Antibody Fv design review: dihydrolipoyllysine-residue acetyltransferase component of the pyruvate dehydrogenase complex

Target, from an Actinomycetota species and possibly a single domain of the full protein: MPALGESVTEGTVARWLKKEGDTVEIDEPLLEVSTDKVDTEIPSPAAGTLSKIVAHEDETVEVGGELATIDESPAEKPAPK

Starting design, an antibody Fv with heavy chain H: and light chain L:, each numbered sequentially: VH: QVQLQQPGAELVKPGASVKLSCKASGYTFTKYEMHWVKQRPGRGLEWIGRIRPKFGNTKYNEKFKSKATLTVDKPSSTAYMQLSSLTSEDSAVYYCARDNREGFIDFAYWGQGTTLTVSS VL: QAVVTQESALTTSPGETVTLTCRSSTGAITTSNGANWVQEKPDHLFTGLIGGTSDRQPGVPARFSGSLIGDKAALTITGAQTEDEAIYFCALRYGMTYVFGGGTKLTVL

Co-folded model of the target and the binder:
């Protein structure tokens, strides 16, 4: 099931730290959002693949605004080998 | 061409303050962030902080929070770092460096550095 | 406070492949550390080479590549040239702050 990365603050997307296709872990920083004086890291809500960036650099976002789509990883199996 | 121009040298006395400049050209000043880095012989490089010119947002290395103040002047595309209460420990070469958003390169373009000498 | 450690010096020869490494005191380096590599040549000439672990700055020769090897970040120079003699620094991101390594002096003889 896809998960939505959502902003926890209003502001402007200052920079992305990941690109579409990257594997991400839960709570891994995805991007930074800037207000007038404060930068905030936005963590991934789930482990999986960052499949789509919705809010791009220099775009304004609101609290709860959609930032990205995460295609969630299935339950982890024992590592191969 | 991206250029970051810094004065070559500054000579100041202990206890004074100095404001080092970094004049940017060849790009849209407000679209990128500017980092400041200290180099002392035998001590390598220390990240001081960075500023995002669009809103003036700063982030500092905790070691430098009471020493350095980063500002910008958007009309002149110039970043500044003020260093206060200077001591001999502040004698160093100071660089500004700009990121490149294509490819997550944080220290892509560098000024040639300002050599600060704090001497009586 | 994280400490970032690099080899103090390495020697190679023209045409050889050499790998410089960067280690974090906090544990294994991941892509979240966004490893950067910068080159310092004489008279304080700094050039950004690599960021985001493996992304090469435009204009940097293809012989320079960045990667993660085990717990470390690595800069590999495939077919070193005499002009590659320089000091190389890595920088690692921790949250919204950065720590530089001590630098590796690469000699090409």
């Amino acid at each position: 099931m896809p998960a939505l990365g959502e902003s926890v603050t209003e502001g402007t997307v200052a920079r992305w730290l990941k690109k579409e296709g990257d594997t991400v872990e839960i709570d891994e920083p995805l991007l930074e959002v800037s207000t007038d004086k404060v930068d905030t890291e936005i963590p991934s809500p789930a482990a999986g693949t960052l499949s789509k960036i919705v809010a791009h650099e220099d775009e304004t976002v609101e609290v709860g605004g959609e930032l990205a789509t995460i295609d969630e990883s299935p339950a982890e199996k024992p590592a191969p080998k | 061409q991206v250029q970051l121009q810094q004065p070559g040298a500054e000579l100041v006395k202990p206890g004074a303050s100095v404001k080092l400049s970094c004049k940017a050209s060849g790009y849209t000043f407000t679209k990128y962030e500017m980092h400041w880095v200290k180099q002392r012989p035998g001590r390598g490089l220390e990240w001081i902080g960075r500023i995002r010119p669009k809103f003036g947002n700063t982030k500092y290395n905790e070691k430098f929070k009471s020493k350095a103040t980063l500002t910008v002047d958007k009309p002149s595309s110039t970043a500044y770092m003020q260093l206060s209460s200077l001591t001999s420990e502040d004698s160093a070469v100071y660089y500004c460096a700009r990121d490149n958003r294509e490819g997550f390169i944080d220290f892509a373009y560098w000024g040639q550095g300002t050599t600060l000498t704090v001497s009586s | 406070q994280a400490v970032v450690t690099q080899e103090s010096a390495l020697t190679t020869s023209p045409g050889e492949t050499v790998t410089l490494t960067c280690r974090s005191s906090t544990g294994a380096i991941t892509t979240s550390n966004g490893a950067n590599w910068v080159q310092e040549k004489p008279d304080h000439l700094f050039t950004g080479l690599i960021g985001g672990t493996s992304d090469r700055q435009p204009g940097v020769p293809a012989r320079f590549s960045g990667s993660l090897i085990g717990d470390k970040a690595a800069l590999t120079i495939t077919g070193a040239q005499t002009e590659d003699e320089a000091i190389y620094f890595c920088a690692l991101r921790y949250g919204m702050t950065y720590v530089f390594g001590g630098g590796t002096k690469l000699t090409v003889l």

Every structure and binding effect described here was predicted by computation; nothing was measured.

1. Predicted engagement of the target by the H:R52L + L:R93F + L:M96K variant waned severely, so the starting design remained the working design. H:Arg52, in CDR-H2, had packed on target Ala14 and formed salt bridges with target Glu32 and Asp39, despite sitting near the like-charged Arg15. L:Arg93, in CDR-L3, had paired with target Glu32 and Glu41, and neighboring L:Met96 had packed on Glu32, Asp39 and Glu41. The variant gave no trustworthy pose, so its new contacts could not be read. A likely factor was the loss of two arginines facing an acidic patch.

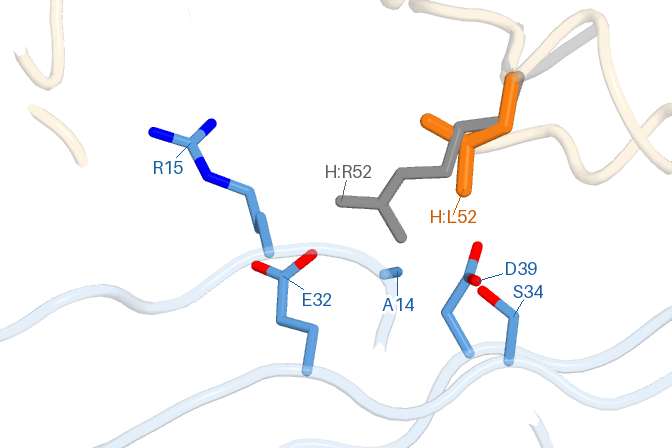
H:R52L, with the variant laid onto the earlier design's pose, near target Ala14, Arg15, Glu32, Ser34 and Asp39 (old side chain gray, new one orange, target blue). In every panel, a dashed line is a polar contact in that particular model; the text counts only contacts that most of the models share.

2. Note: H:F104W + H:D106Y + L:M96Y was expected to weaken the complex with the target greatly, and it was dropped. In CDR-H3, H:Trp104 kept the packing of H:Phe104 on target Leu17, Lys18 and Lys19 and added Trp16. L:Tyr96 also kept its predecessor's packing and gained hydrogen bonds to the backbone of target Asp39 and Glu41. H:Asp106, however, had formed a salt bridge with target Arg15, where H:Tyr106 only packed. Losing that charge pairing may have mattered more than the added aromatic contact.

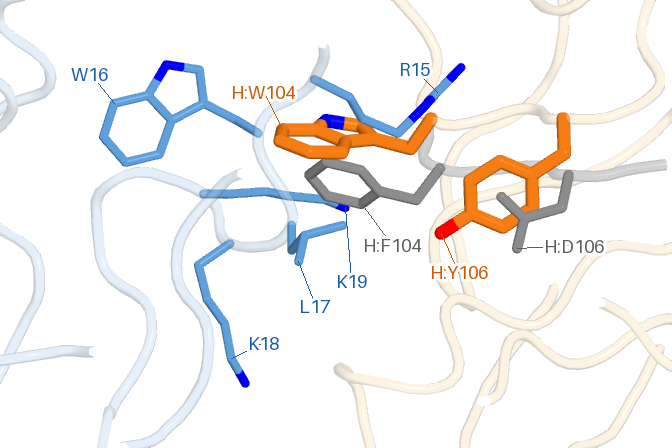
H:F104W and H:D106Y beside target Arg15, Trp16, Leu17, Lys18 and Lys19.

3. If H:R52N + H:T58Y + L:S32Y was introduced, the predicted verdict for binding was marked impairment, and the working design stood. H:Arg52 again gave up its place opposite target Glu32 and Asp39. H:Thr58, also in CDR-H2, had made only marginal contact with target Asp39, while L:Ser32, in CDR-L1, had hydrogen-bonded to target Glu28. No reliable pose emerged. Asparagine is polar but uncharged, so it probably could not replace the arginine's salt bridges.

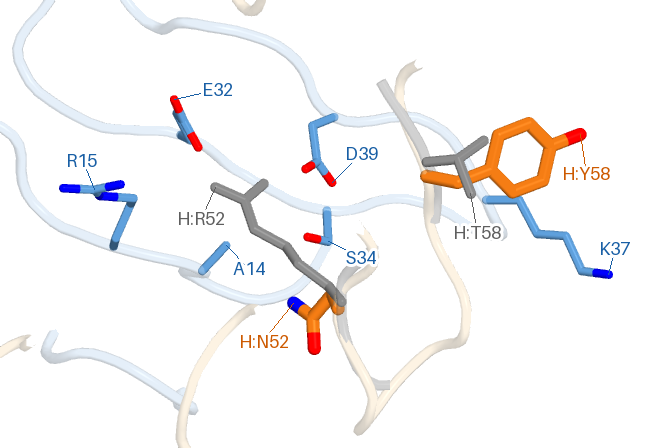
H:R52N and H:T58Y near target Ala14, Arg15, Glu32, Ser34, Lys37 and Asp39.

4. This round looked at H:F55H + L:G95S. Predicted call: enhances binding. Both substitutions were carried into the working design. H:Phe55, in CDR-H2, had packed on target Thr12; H:His55 only grazed Thr12 and Ser34. L:Ser95, in CDR-L3, stayed as marginal to target Glu41 as the glycine had been. The direct contacts did not explain the gain. L:Arg93 no longer sat close to the like-charged target Arg15, which may have helped, but neither substitution could be credited alone.

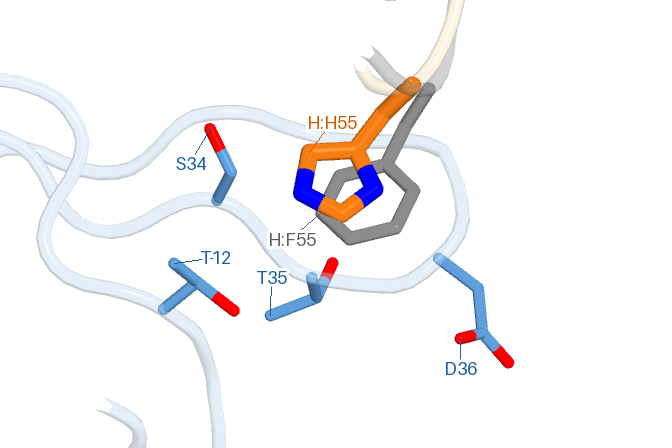
H:F55H near target Thr12, Ser34, Thr35 and Asp36.

5. Predicted engagement of the target by the H:D106E + L:S32K + L:R93P variant fell sharply, and the working design was kept. H:Glu106 preserved the salt bridge with target Arg15. L:Lys32 exchanged the serine's hydrogen bonds to target Lys18 and Glu28 for a salt bridge with Glu25 and packing on Glu25 and Glu28. L:Pro93 held no steady contact, abandoning target Leu17, Glu32 and Glu41. The uncharged proline was the likeliest weak point, though the round did not isolate it.

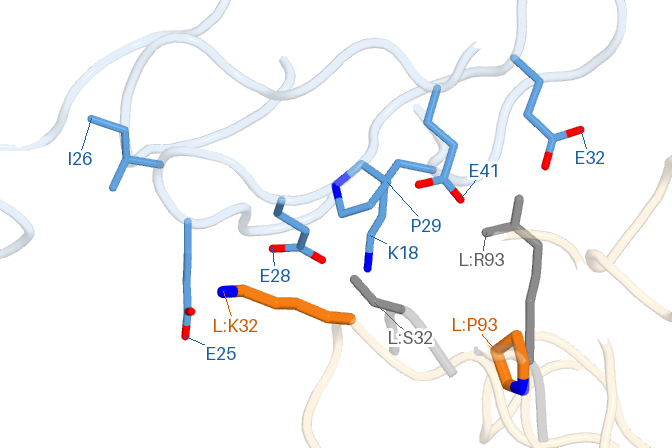
L:S32K and L:R93P near target Lys18, Glu25, Ile26, Glu28, Pro29, Glu32 and Glu41.

6. Note: H:F104G + L:R93K was expected to weaken the complex with the target, and it was not adopted. L:Lys93 kept the salt bridge with target Glu32 but lost the one with Glu41 and the packing on Leu17. H:Gly104 gave up the phenylalanine's packing on target Leu17, Lys18 and Lys19, leaving only a marginal approach to Arg15. H:Asp99 gained a salt bridge with Arg15, evidently without making up the difference. Glycine has no side chain to cover that surface, a probable part of the cost.

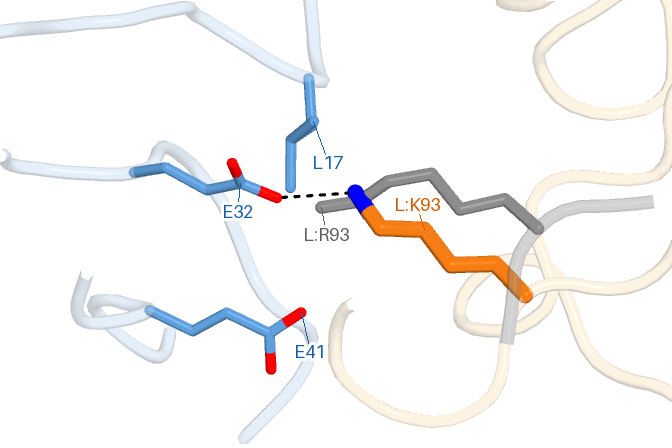
L:R93K near target Leu17, Glu32 and Glu41.

7. If H:R52V + L:Y98N was introduced, the predicted verdict for binding was strong impairment, and the working design did not change. H:Val52 made only marginal contact with target Asp39, where H:Arg52 had packed on Ala14 and Asp39 and paired with Glu32 and Asp39. L:Tyr98, in CDR-L3, had been only marginally near target Arg15, and L:Asn98 had no steady contact. Valine's lack of charge probably explained much of the loss.

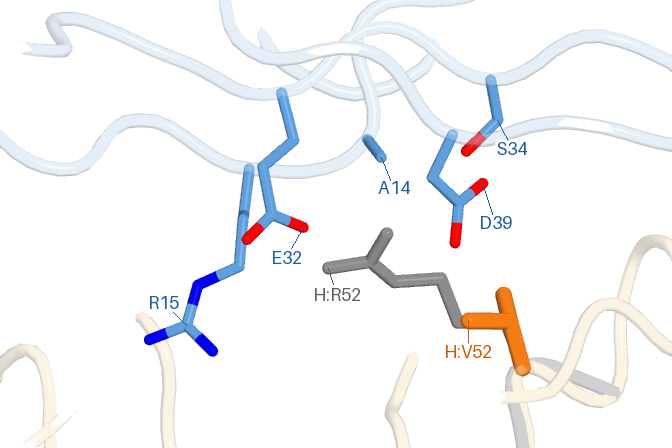
H:R52V near target Ala14, Arg15, Glu32, Ser34 and Asp39.

8. This round looked at H:R101P + L:S95F. Predicted call: reduces binding. The working design was retained. H:Arg101, in CDR-H3, had hydrogen-bonded to the backbone of target Ala14 and formed a salt bridge with Glu57; H:Pro101 only skirted Glu57. L:Phe95 remained marginal to target Glu41 despite its size. Proline could not supply the missing charge, the more plausible source of the loss.

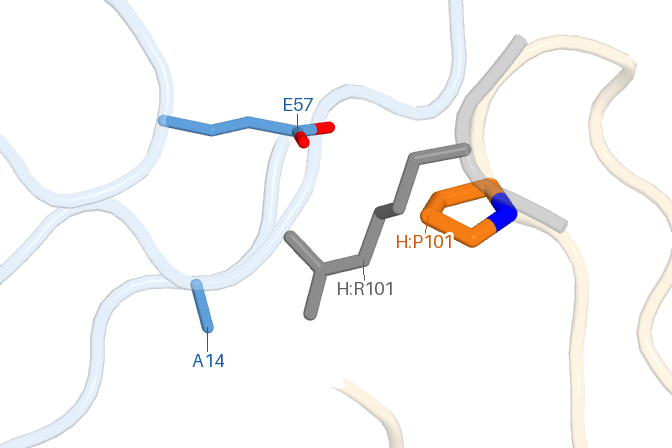
H:R101P near target Ala14 and Glu57.

9. Predicted engagement of the target by the H:R50Y + L:S95G variant waned, so neither substitution was kept. H:Arg50, in CDR-H2, had formed salt bridges with target Glu32 and Asp39; H:Tyr50 offered only a hydrogen bond to Asp39. L:Gly95, a return to the starting residue, stayed marginal to target Glu41. H:His55 gained a hydrogen bond to target Thr12 and packing on Ser34, apparently too little to offset the lost positive charge.

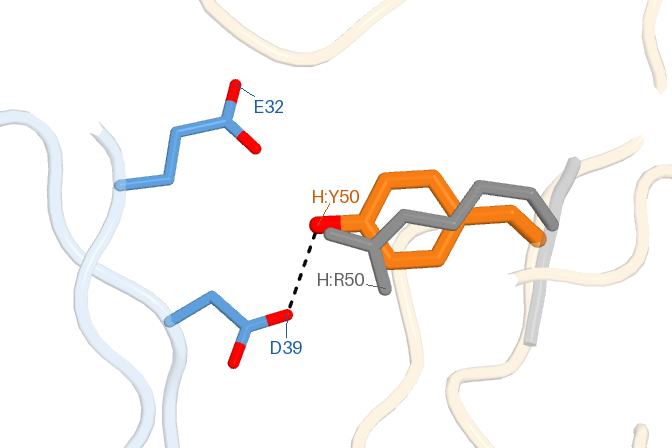
H:R50Y near target Glu32 and Asp39.

10. Note: H:H55F + H:I105T + L:S95G was expected to weaken the complex with the target greatly, and the working design stayed in place. H:Phe55 packed on target Ser34, Thr35 and Asp36, more than the histidine had managed. H:Ile105, in CDR-H3, and its threonine replacement both lacked steady contact, and L:Gly95 was marginal. Elsewhere, H:Arg50 lost its salt bridge with target Glu32, while H:Arg101 gained one with Asp58. The contacts did not account for so large a drop.

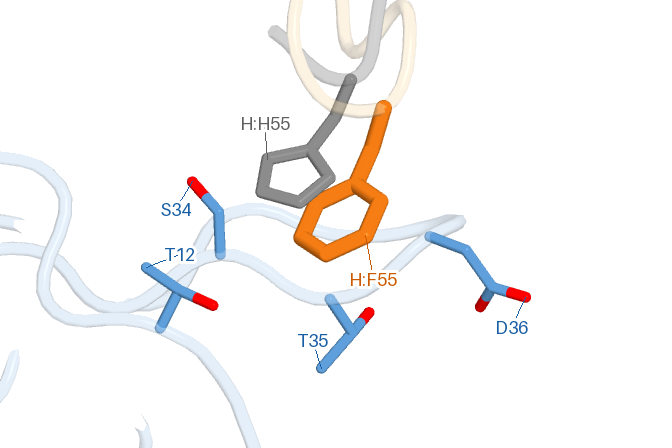
H:H55F near target Thr12, Ser34, Thr35 and Asp36.

11. If H:F104L + H:I105V + L:D55N was introduced, the predicted verdict for binding was improvement, and all three substitutions joined the working design. H:Leu104 maintained packing on target Leu17, Lys18 and Lys19. H:Val105 came marginally near target Arg15. L:Asn55, in CDR-L2, replaced the aspartate's salt bridge with target Lys19 by a hydrogen bond. H:Asp99 gained a salt bridge with Arg15, and H:Arg101 one with Asp58. These new charge pairs may have contributed, but no single substitution earned the credit.

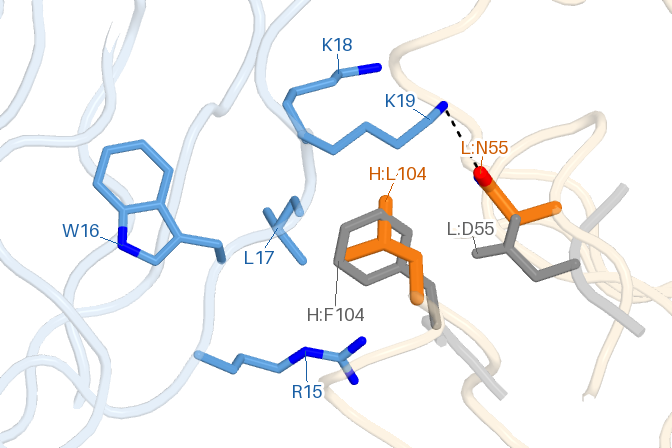
H:F104L and L:D55N near target Arg15, Trp16, Leu17, Lys18 and Lys19.

12. This round looked at H:E33D + H:G103T + H:V105S. Predicted call: does nearly nothing to binding. The working design was left as it was. H:Glu33, in CDR-H1, had formed a salt bridge with target Arg15, but the shorter H:Asp33 only approached it. H:Thr103 had no steady contact, as with the glycine, and H:Ser105 stayed marginal to Arg15. The acids H:Asp99 and H:Asp106 still faced Arg15, which may have cushioned the loss.

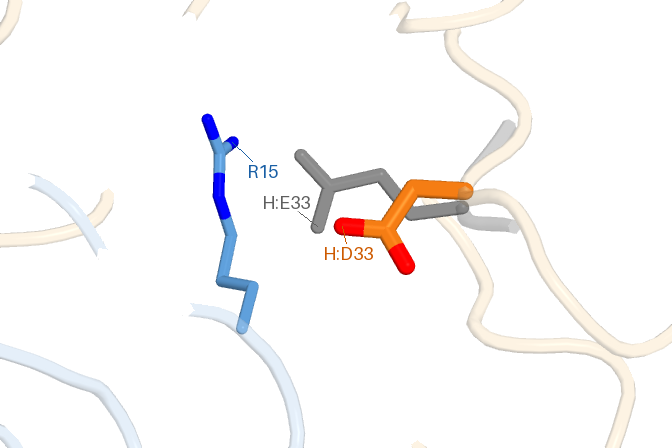
H:E33D beside target Arg15.

13. Predicted engagement of the target by the H:R52K + L:S32D variant dropped steeply, and the working design persisted. H:Lys52 retained salt bridges with target Glu32 and Asp39 and packing on Ala14, and added a hydrogen bond to Ser34. L:Asp32 lost the serine's backbone hydrogen bond to target Glu28 and sat close to that like-charged residue. Repulsion there was a reasonable suspect, though H:K54 also lost its salt bridge with target Asp58.

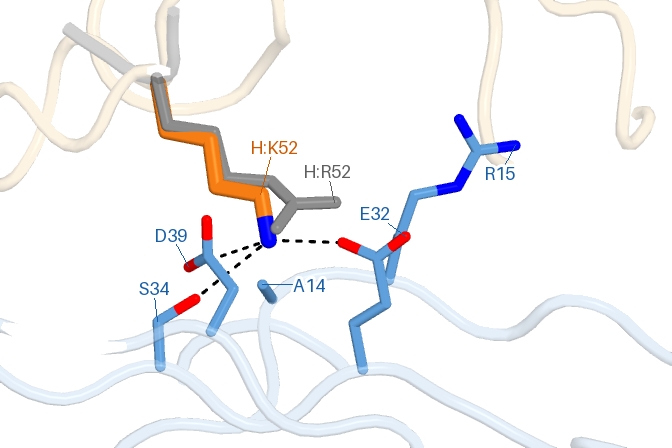
H:R52K near target Ala14, Arg15, Glu32, Ser34 and Asp39.

14. Note: H:R101L + L:R93L was expected to weaken the complex with the target severely, and it was rejected. H:Leu101 only skirted target Glu57, losing the arginine's hydrogen bond to the backbone of Ala14 and its salt bridge with Asp58. L:Leu93 was marginal to target Arg15 and Leu17, with its pairing to Glu32 and Glu41 gone. Leucine is uncharged, so neither replacement could answer the target's acids, a likely reason for the decline.

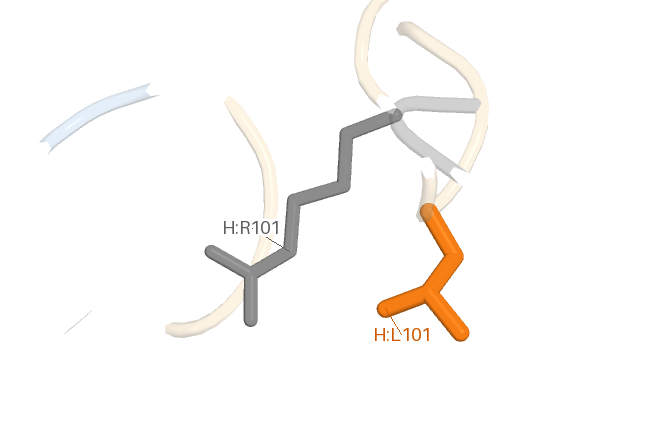
H:R101L, with the old binder laid onto the new pose; no target residue was close enough to be drawn.

15. If L:T31D + L:R93F was introduced, the predicted verdict for binding was heavy impairment, and the working design held. L:Thr31, in CDR-L1, had made a backbone hydrogen bond to target Lys18 and a hydrogen bond to Glu28; L:Asp31 was marginal to both. L:Phe93 still packed on target Leu17 but lost the salt bridges with Glu32 and Glu41. Greasy contact alone probably could not replace the arginine's charge.

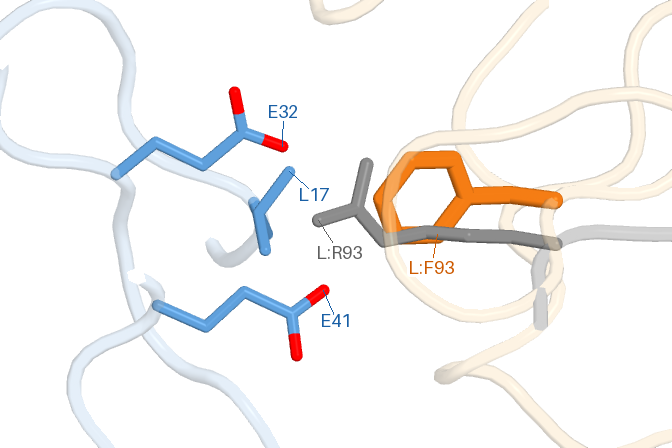
L:R93F near target Leu17, Glu32 and Glu41.

16. This round looked at H:E33D + H:H55A + L:I29V. Predicted call: leaves binding about the same. The working design was not replaced. H:Asp33 again only approached target Arg15. H:Ala55 gave up the histidine's marginal contacts with target Thr12 and Ser34 for an equally slight one with Lys37. L:Ile29, in CDR-L1, and its valine replacement had no steady contact. With so little contact at stake at H:55, the small effect was unsurprising.

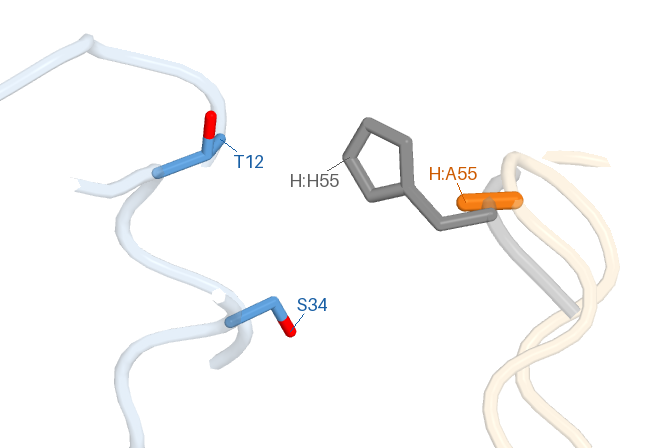
H:H55A near target Thr12 and Ser34.

The overall best was the working design set in round 11, carrying H:F55H, H:F104L, H:I105V, L:D55N and L:G95S, and predicted to bind far better than the start: VH: QVQLQQPGAELVKPGASVKLSCKASGYTFTKYEMHWVKQRPGRGLEWIGRIRPKHGNTKYNEKFKSKATLTVDKPSSTAYMQLSSLTSEDSAVYYCARDNREGLVDFAYWGQGTTLTVSS VL: QAVVTQESALTTSPGETVTLTCRSSTGAITTSNGANWVQEKPDHLFTGLIGGTSNRQPGVPARFSGSLIGDKAALTITGAQTEDEAIYFCALRYSMTYVFGGGTKLTVL

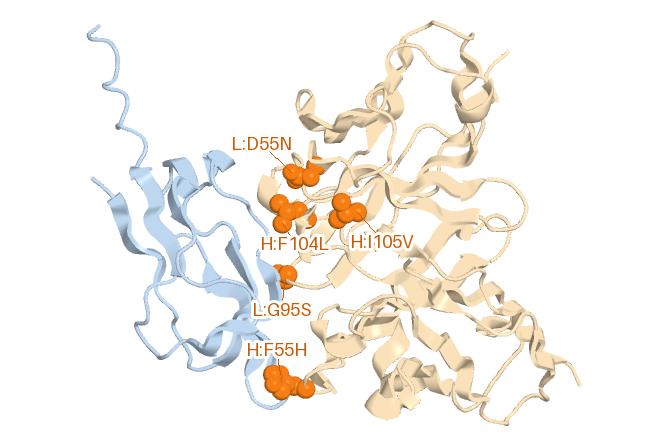
The whole final complex, with the target pale blue, the binder pale orange and the side chains changed from the start shown as orange spheres.

What this target wanted from a binder, according to the predictions, was positive charge facing its acids. They favored keeping arginine at H:50, H:52, H:101 and L:93, opposite target Glu32, Asp39, Glu41, Glu57 and Asp58. Every replacement tried there fell in a losing round, including lysine at H:52 and L:93, though always alongside other changes. Around target Arg15 they favored acids: H:Asp99 and H:Asp106 paired with it, while H:33 tolerated shortening from glutamate to aspartate. At H:104, a mid-sized hydrophobic side chain looked best: leucine came in with a gain, whereas glycine and tryptophan appeared in losing combinations. H:55 seemed not to need a large aromatic, since histidine arrived with a gain and alanine with no clear change. In CDR-L1, the predictions favored the small polar L:Thr31 and L:Ser32 beside target Lys18 and Glu28, and advised against an added acid near Glu28. At L:55, asparagine served in place of aspartate. Above all, they advised against trading the interface arginines for uncharged side chains, and against assuming that more packing means tighter predicted binding.